The starting design is a 112-residue nanobody, and its target is a surface antigen from Povalibacter, possibly a single domain of it. Every structure and verdict here comes from computer prediction, with no affinity measured in the lab.

Target sequence: MNTRVLLSALAMSTVLLSSGASAAGLGFLKNSPLYYFTQADMKLMNEAARAVLDAPEPHGQREWKNPKTGYSGKVESLGNFRSADGETCRKLKLWNQAKGIESESVFPVCKTEKGDWQLASGKELTKV

Starting nanobody: EVQLVESGGGLVQAGGSLRLSCVASGITFGLTLMAWYRQPPGNERDWVATIFLDETGYADSVKGRFTVSRDNAKNTLYLQMNSLEPEDTATYYCWDYFNGIWGQGTLVTVSS

Modelled complex:
């Protein structure tokens, strides 16, 4: 029975495919810092976003930098909002940079009934 | 820890439609790039579609026939596949690019 061989192949394939597959599927992002971000860069960005969302202040911000890549960013809350359904929401502004390229985007997040934050694309929000 | 589980594969006739689902579990809030890949029998895994925030991208071979979307409340990624062709026969995989996680795959067989 070659069960151990299959598990080893899956593990190696996962590692190898993550690098190659990422490059192949990112063409639509080639003018964005995200094209260059490693998993570590993404983790730092997401940790900054979580810190901003978990903080009580409505206009908090967090910078992050990966000293290994030199890539960096900033996450900023643009205040408290409420959806038409009564959800507590925020708009996050992301600024990122890599390889002399920078980008900026704004997107809404709303708190679920369980207290978790989730993307809320397309919802109409009213500033509180 | 993050886990991805695909479903919705099956046998369908050419010209038909299927909707694949990829349910993510173990995720707290995260800005991640999600993608669909497919592996035809005896071939390497090919990129199909990617979504990040409101931005989407598609392989030329599926443009106009396939649509990637996300239901954030359900932590679910979808692939709507229309006008299926026998060449779309493959195991379809969900991919979380930045966490480095693949799902186990769901088989789609398109018969002529």
């Amino acid at each position: 029975m070659n069960t151990r061989v299959l598990l080893s192949a899956l593990a190696m394939s996962t590692v190898l495919l993550s690098s190659g597959a990422s490059a192949a599927g990112l063409g639509f992002l080639k003018n964005s810092p995200l094209y260059y971000f490693t998993q570590a860069d993404m983790k730092l960005m997401n940790e900054a976003a979580r810190a901003v969302l978990d903080a009580p202040e409505p206009h908090g911000q967090r910078e992050w930098k990966n000293p290994k890549t030199g890539y960096s960013g900033k996450v900023e809350s643009l205040g408290n909002f409420r959806s038409a359904d009564g959800e507590t929401c925020r708009k996050l502004k992301l600024w990122n940079q890599a390889k002399g390229i920078e980008s900026e985007s704004v997107f809404p997040v709303c708190k679920t009934e369980k207290g978790d934050w989730q993307l809320a694309s397309g919802k109409e929000l009213t500033k509180v | 820890e993050v886990q991805l589980v695909e479903s919705g594969g099956g046998l369908v006739q050419a010209g038909g439609s299927l909707r694949l689902s990829c349910v993510a579990s173990g995720i707290t809030f995260g800005l991640t790039l999600m993608a669909w890949y497919r592996q035809p029998p005896g071939n390497e895994r090919d990129w199909v579609a990617t979504i990040f925030l409101d931005e989407t991208g598609y392989a030329d071979s599926v443009k106009g026939r396939f649509t990637v979307s996300r239901d954030n409340a359900k932590n679910t990624l979808y692939l709507q596949m229309n006008s299926l062709e026998p060449e779309d026969t493959a195991t379809y995989y969900c991919w979380d690019y930045f966490n480095g996680i693949w799902g186990q795959g769901t088989l789609v067989t398109v018969s002529s």

Residues are numbered sequentially, not by an antibody scheme. In the nanobody's CDR1, Phe29 and Leu31 lie against a largely hydrophobic patch formed by a target helix and neighbouring strands. In CDR2, Thr50 and Phe52 meet the target loop running from Gly25 to Leu34, while Phe98 in CDR3 touches target Met42. Framework residues add contacts, including those of Asn72 with target Gln118 and Leu119.

Each round changes the nanobody and compares the result with the best design so far, the incumbent.

## Round 1: Thr50Val and Tyr97Pro

Thr50 hydrogen-bonds to the backbone of target Gly25 and rests against target Phe28. Tyr97, in CDR3, only grazes target Leu26, Phe37 and Gln39. Does changing both improve predicted binding?

No, it declines sharply, and no reliable pose emerges. Valine lacks threonine's hydroxyl and proline constrains the backbone, so either could be responsible.

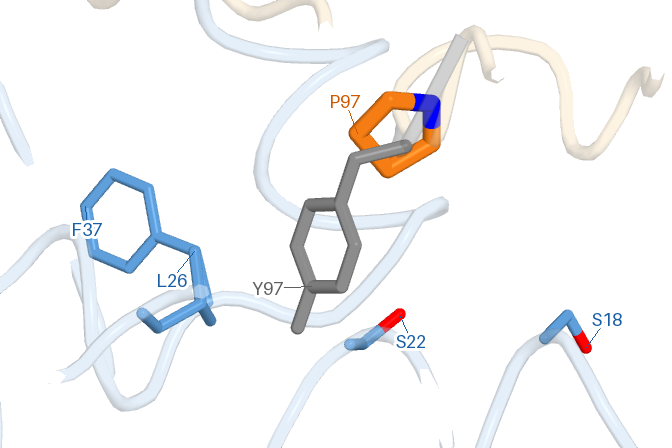
Tyr97Pro laid onto the earlier pose near target Ser22, Leu26 and Phe37, with the old side chain gray, the new one orange and target residues blue. Each close-up shows one of several predicted models, with close polar atoms joined by dashes; the text follows the consensus of the predictions, so the two can differ.

## Round 2: Thr50Ile and Glu55Phe

Thr50 again gives up its hydroxyl, while Glu55, which brushes target Phe28 from CDR2, becomes aromatic. Does predicted binding drop?

Yes, steeply, with no dependable placement on the target. Losing the bond to target Gly25 is a plausible cause, though the new phenylalanine may contribute.

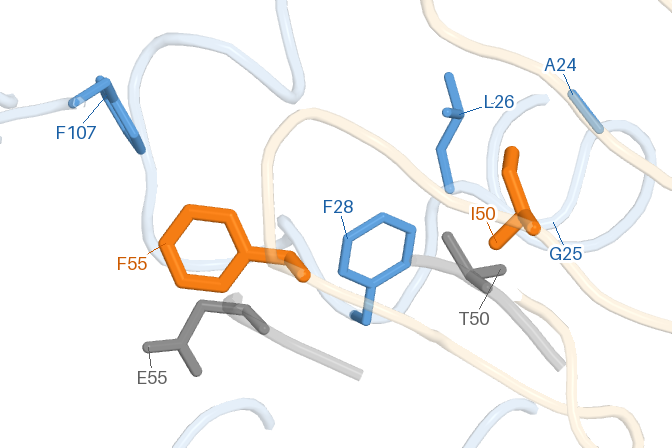
Thr50Ile and Glu55Phe with target Gly25, Leu26 and Phe28.

## Round 3: Leu31Asn and Gly100Asp

Leu31 nestles among target Met45, Asn46, Leu94 and Phe107, and its backbone bonds to that asparagine. Gly100, in CDR3, skims target Gln39. Do these changes make the nanobody less effective in the prediction?

Yes, far less, and its position becomes uncertain. A polar amide probably suits that greasy patch poorly, but the added charge could also matter.

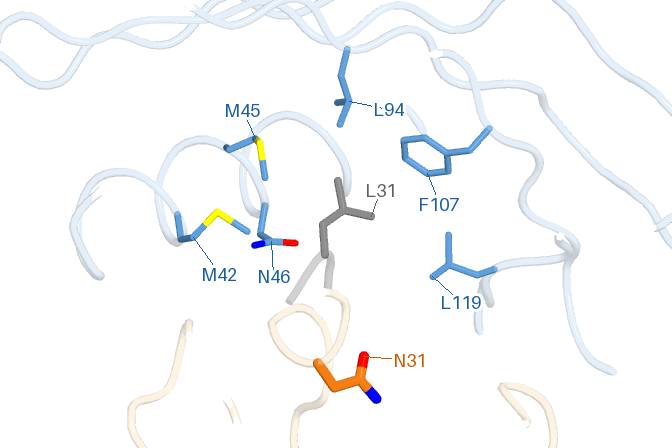
Leu31Asn laid onto the earlier pose among target Met45, Asn46, Leu94 and Phe107.

## Round 4: Leu53Tyr and Tyr97Gly

Leu53, in CDR2, touches target Phe107 and Leu119, while Tyr97 has only its glancing contacts. Is this pair expected to bind better than the incumbent?

No, worse. The nanobody repositions, Tyr53 keeps only target Phe107, and the Gly97 backbone bonds to target Gln39. Leu31 loses its hold on target Met45 and Asn46, which may outweigh the contacts gained.

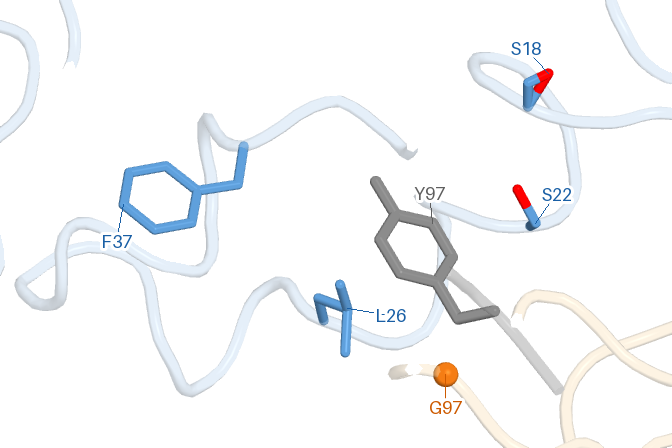
Tyr97Gly near target Ser22, Leu26 and Phe37.

## Round 5: Phe52Tyr

Phe52 leans on target Leu34, and this change adds just a hydroxyl to its ring. Does computed binding drop?

No, it climbs, and this variant becomes the incumbent. Tyr52 now spans target Phe28, Leu29 and Leu34. The nanobody settles differently, bringing its Thr28 against target Arg50 and Trp117, though Phe29 and Leu31 give up some contacts. Broader coverage of the target's hydrophobic loop is a likely reason for the gain.

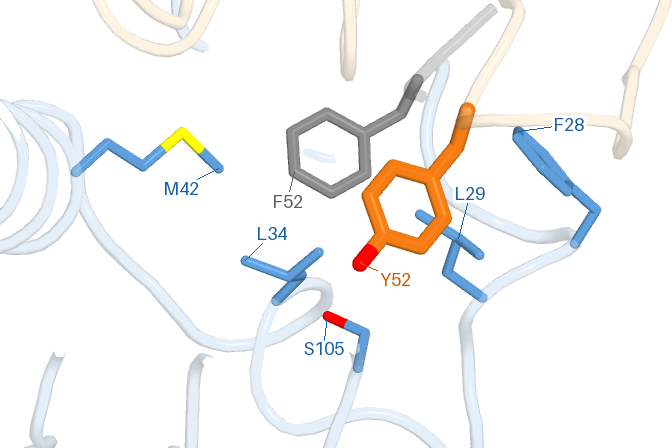
Phe52Tyr with target Phe28, Leu29, Leu34 and Ser105.

## Round 6: Phe29Tyr and Leu33His

In the new incumbent, Phe29 sits among target Asn46, Ala49, Leu94 and Phe107. Leu33, also in CDR1, touches target Leu26 and Met42. Do these changes weaken modelled binding?

Yes, greatly, leaving no trustworthy pose. Both bring polar atoms into mostly nonpolar surroundings, where shedding water may cost more than it returns.

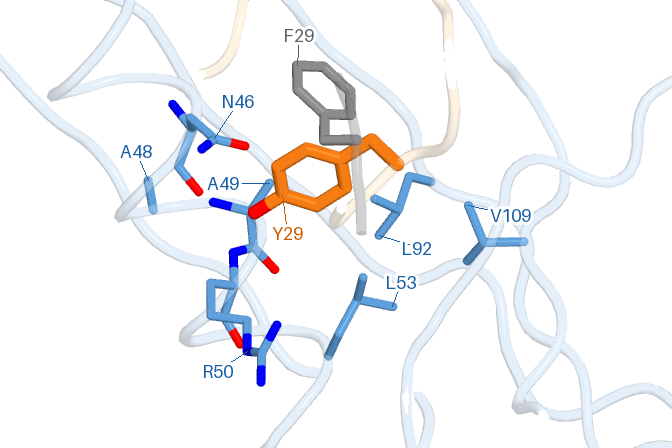
Phe29Tyr laid onto the earlier pose near target Asn46, Ala49, Leu92 and Val109.

## Round 7: Phe29Leu

The same Phe29, lodged between the target's helix and strands, becomes smaller but stays hydrophobic. Has predicted binding improved?

No, it has declined. The nanobody moves, its Leu29 finds no lasting partner, and its Thr28 lets go of target Arg50 and Trp117. In this background, the ring seems to help hold CDR1 in place.

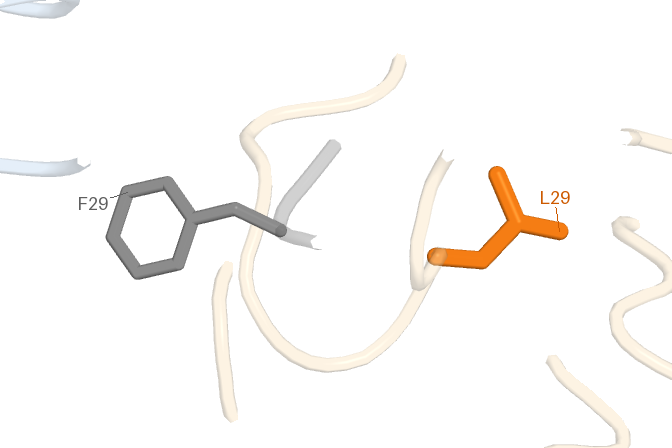
Phe29Leu with the old nanobody laid onto the new pose, where no target residue is near enough to draw.

## Round 8: Tyr52Gln and Glu55Phe

Tyr52 covers target Phe28, Leu29 and Leu34, and Glu55 now lies against that same phenylalanine. Does expected binding fall when both are replaced?

Yes, a long way, and no convincing complex forms. Glutamine probably cannot supply the ring's broad surface, although Glu55Phe has now appeared in two large losses.

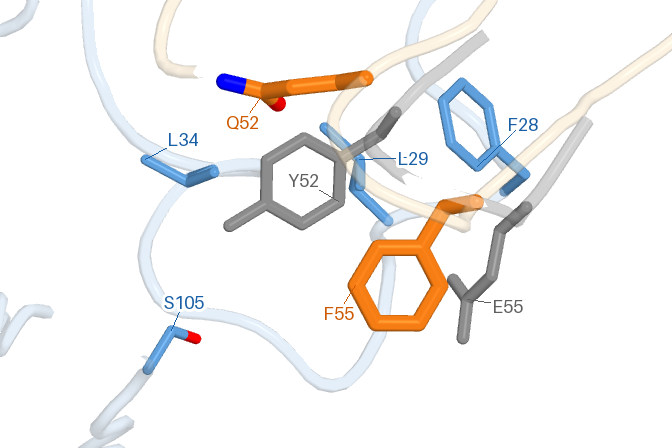
Tyr52Gln and Glu55Phe with target Phe28, Leu29 and Leu34.

## Round 9: Tyr52Met and Gly100Leu

Here the ring covering the target loop becomes a flexible hydrophobic chain, and Gly100, at the fringe of target Gln39, gains a side chain. Is the nanobody predicted to be less effective?

Yes, it is. Met52 reaches target Leu29, Leu34 and Phe107 but misses Phe28, while Leu100 meets target Gln39. Leu33 also loses target Met42. Hydrophobicity alone may not replace the ring's shape, though the two changes cannot be separated.

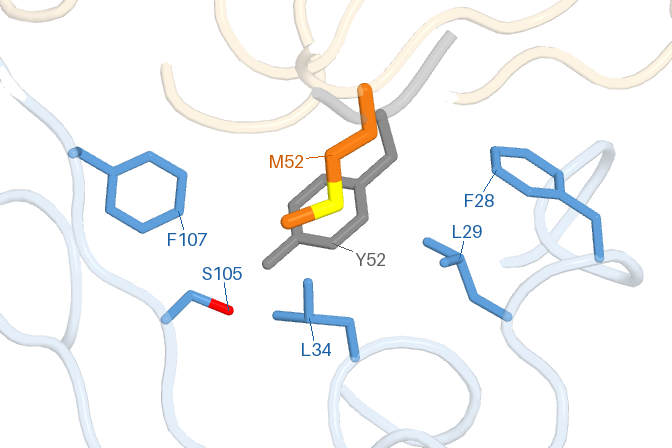
Tyr52Met with target Phe28, Leu29, Leu34 and Phe107.

## Round 10: Thr50Val and Trp95Gln

Thr50 still bonds to target Gly25 and touches target Phe28, while Trp95, in CDR3, grazes target Gln39. Does this pair improve on the incumbent's computed binding?

No, it falls far behind. Val50 keeps the phenylalanine contact but loses the hydrogen bond, and Gln95 makes no consistent contact. The nanobody shifts, pulling its Thr28 off target Arg50. The missing hydroxyl is again a suspect.

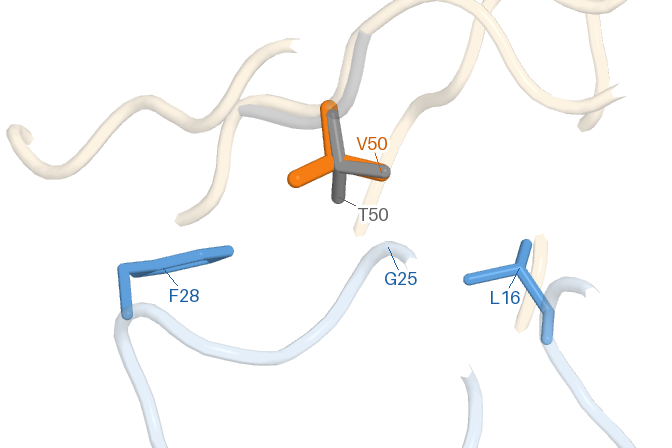
Thr50Val near target Gly25 and Phe28, with the old nanobody laid onto the new pose.

## Round 11: Thr28Tyr and Tyr52Asn

Thr28, in CDR1, hydrogen-bonds to target Arg50 and touches target Trp117. Tyr52 lies across the target loop. Does predicted binding drop with these replacements?

Yes, it drops. Tyr28 rests against target Arg50 without the bond or the tryptophan contact, and Asn52 reaches only target Phe28. Either thinning of the interface could explain the loss.

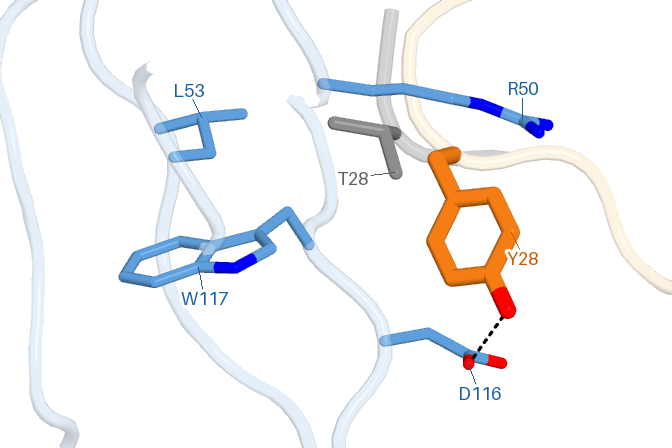
Thr28Tyr with target Arg50, Leu53, Asp116 and Trp117.

## Round 12: Tyr52Ile

This time Tyr52 changes alone, offering target Phe28, Leu29 and Leu34 a branched aliphatic side chain. Does that make modelled binding less effective?

Yes, much less. Ile52 keeps both leucines but misses the phenylalanine. The nanobody reorients, giving Tyr97 new partners but breaking the bond from Asn99 to target Asn46. This is the cleanest sign that the site prefers a ring to just any hydrophobe.

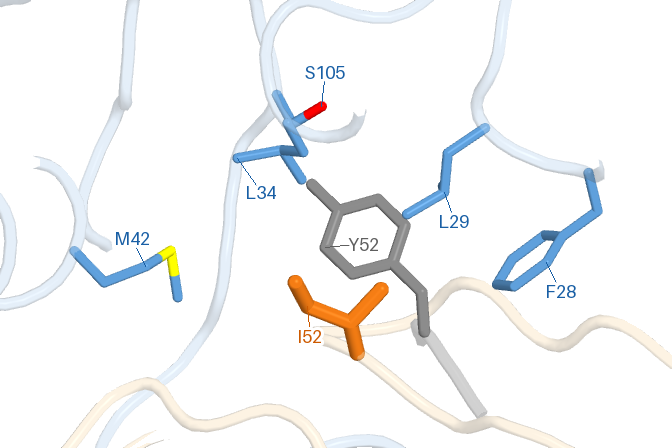
Tyr52Ile with target Phe28, Leu29, Leu34 and Met42.

## Round 13: Met34Ile and Glu55Gln

Met34, in CDR1, has no persistent contact with the target, and Glu55 lies against target Phe28. Has changing them improved predicted binding?

Yes, and both carry forward into a new incumbent. Ile34 also stays clear of the target, while Gln55 keeps the same partner. Asn72 gains a bond to the backbone of target Ser121, but several contacts disappear elsewhere. A neutral amide may suit the aromatic neighbour better, or isoleucine may steady the fold. The contacts do not settle it.

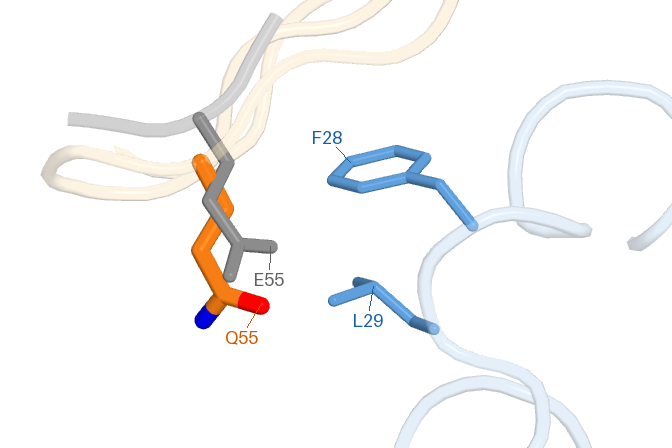
Glu55Gln beside target Phe28 and Leu29.

## Round 14: Tyr52Ala and Tyr97Pro

Tyr52 now adds a hydrogen bond to target Ser105 to its loop contacts. Tyr97 touches target Ser22 and Leu26, and its backbone bonds to target Gln39. Does expected binding drop when both rings go?

Yes, heavily, and the nanobody cannot be placed with confidence. Alanine probably leaves the loop uncovered, while proline may distort CDR3.

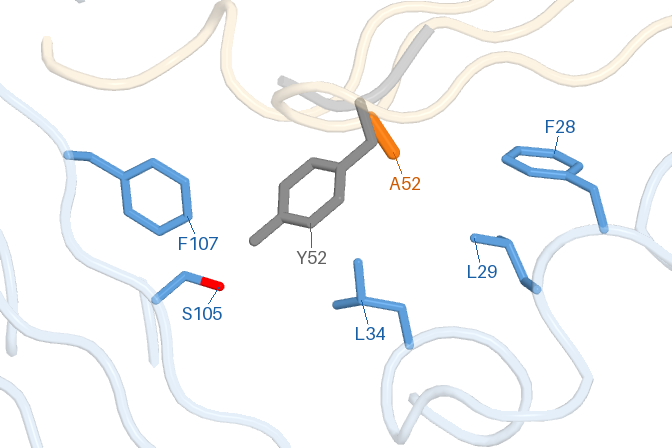
Tyr52Ala with target Phe28, Leu29, Leu34 and Ser105.

## Round 15: Gln55Val and Gly100Lys

Gln55 rests on target Phe28, and Gly100 only skims target Gln39. Do valine and lysine weaken computed binding?

Yes, they weaken it. Val55 keeps its partner and Lys100 leans on target Gln39, but the nanobody slides. Leu31 regains its earlier helix contacts, while Phe29 loses target Leu92 and Phe107, and Tyr52 loses target Phe28. That exchange appears unfavorable, whichever change causes it.

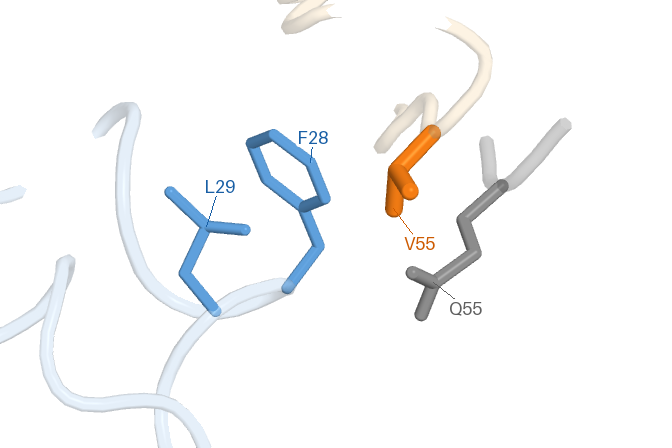
Gln55Val beside target Phe28 and Leu29.

## Round 16: Phe29Leu and Thr32Leu

Phe29 currently touches target Asn46, Ala49, Leu92 and Phe107, with a backbone-to-backbone bond to target Trp117. Thr32, also in CDR1, contacts target Phe107. Do two leucines improve predicted binding?

Yes, and the pair joins the incumbent. Leu29 retains target Leu92 and the backbone bond, and Leu32 sits on target Phe107. Thr28 gains a bond to the backbone of target Trp117, and Leu33 recovers target Met42.

Phe29Leu alone lost in round 7, so context matters. A more hydrophobic residue 32 may compensate for the smaller residue 29, but the round 13 changes are also present now.

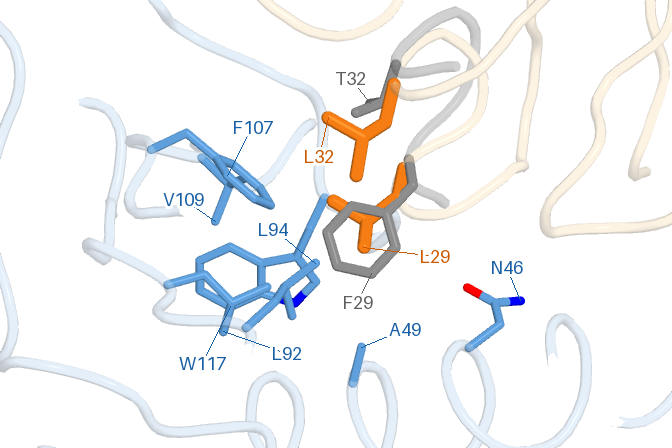
Phe29Leu and Thr32Leu with target Leu92, Leu94, Phe107 and Trp117.

## Round 17: Thr50Ile and Leu53Phe

Thr50 retains its links to target Gly25 and Phe28, and Leu53 touches target Phe107. Does modelled binding drop with bulkier side chains here?

Yes, dramatically. Ile50 contacts target Leu26 and Phe28, and Phe53 spreads over target Phe107, Pro108, Leu119 and Ser121. Yet the bonds to the backbones of target Ala24, Gly25 and Trp117 vanish. The extra hydrophobic contact apparently cannot repay their loss.

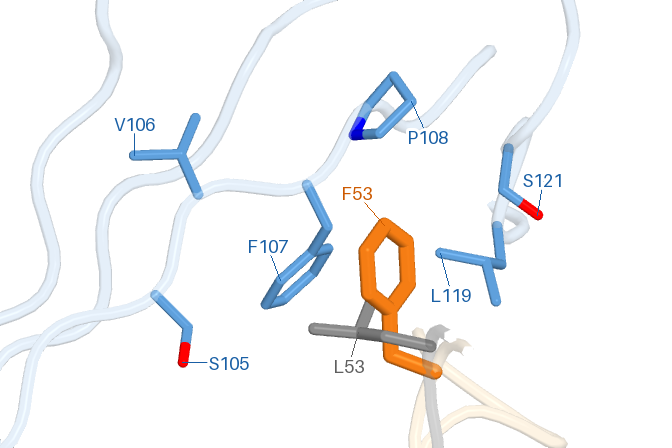
Leu53Phe with target Phe107, Pro108, Leu119 and Ser121.

## Round 18: Leu29Glu

The nanobody's Leu29 touches target Leu92 and pairs its backbone with target Trp117. Does glutamate make it a less effective binder in the prediction?

Yes, less effective. Glu29 touches only target Ala49, and the backbone pairing disappears, along with hydrogen bonds from Thr28, Asn72 and Asn75. A charge probably fits this hydrophobic spot poorly and unsettles its neighbours.

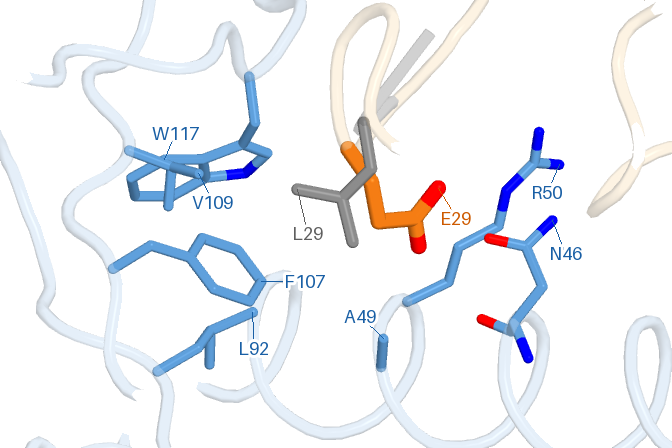
Leu29Glu near target Ala49, Arg50, Leu92 and Trp117.

## Round 19: Trp95Leu and Asn99Tyr

In CDR3, Trp95 lies against target Gln39, and Asn99 hydrogen-bonds to target Asn46 and Arg50. Has replacing them improved expected binding?

No, it is on a par, so the incumbent stays. Leu95 has no regular partner, and Tyr99 rests on target Asn46 without either bond. The nanobody's Leu29 picks up target Leu53. The lost contacts may be dispensable, or gains may offset them.

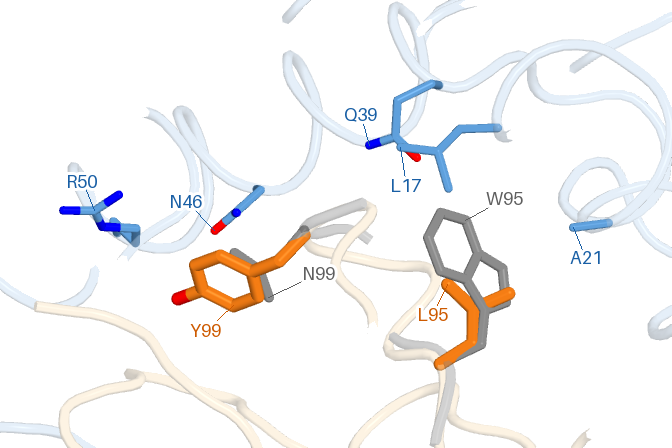
Asn99Tyr and Trp95Leu near target Gln39, Asn46 and Arg50, with the old nanobody laid onto the new pose.

## What this target wants

The best design is the round 16 variant, carrying Phe29Leu, Thr32Leu, Met34Ile, Phe52Tyr and Glu55Gln. Its interface is modelled with confidence, and it is predicted to bind far better than the starting nanobody.

Final nanobody: EVQLVESGGGLVQAGGSLRLSCVASGITLGLLLIAWYRQPPGNERDWVATIYLDQTGYADSVKGRFTVSRDNAKNTLYLQMNSLEPEDTATYYCWDYFNGIWGQGTLVTVSS

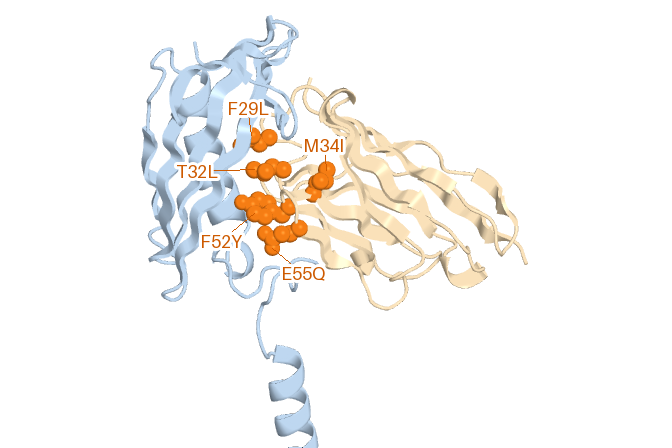
The final complex, with the target pale blue, the nanobody pale orange and side chains that differ from the start as orange spheres.

In CDR2, the predictions favor tyrosine at position 52, covering target Phe28, Leu29 and Leu34 and bonding to target Ser105. They also favor keeping Thr50, whose hydroxyl can reach the backbone of target Gly25. Every variant without it fares far worse, although each carries a second change. Leucine at 53 and glutamine at 55 complete the preferred loop, the latter supported only together with Ile34.

In CDR1, they favor nonpolar side chains at 29, 32 and 33, facing target Leu92, Phe107, and Leu26 with Met42, respectively. Backbone bonds from Thr28 and Leu29 to target Trp117 appear to secure this loop. In CDR3, Tyr97 and Phe98 supply aromatic contacts, while positions 95 and 99 tolerate at least one joint replacement.

The predictions discourage a non-aromatic residue at 52 and a charge at 29. With less certainty, since these come in pairs, they also discourage polar residues at 31 or 33, phenylalanine at 55, proline at 97, and trading hydrogen bonds to the target's backbone for hydrophobic bulk.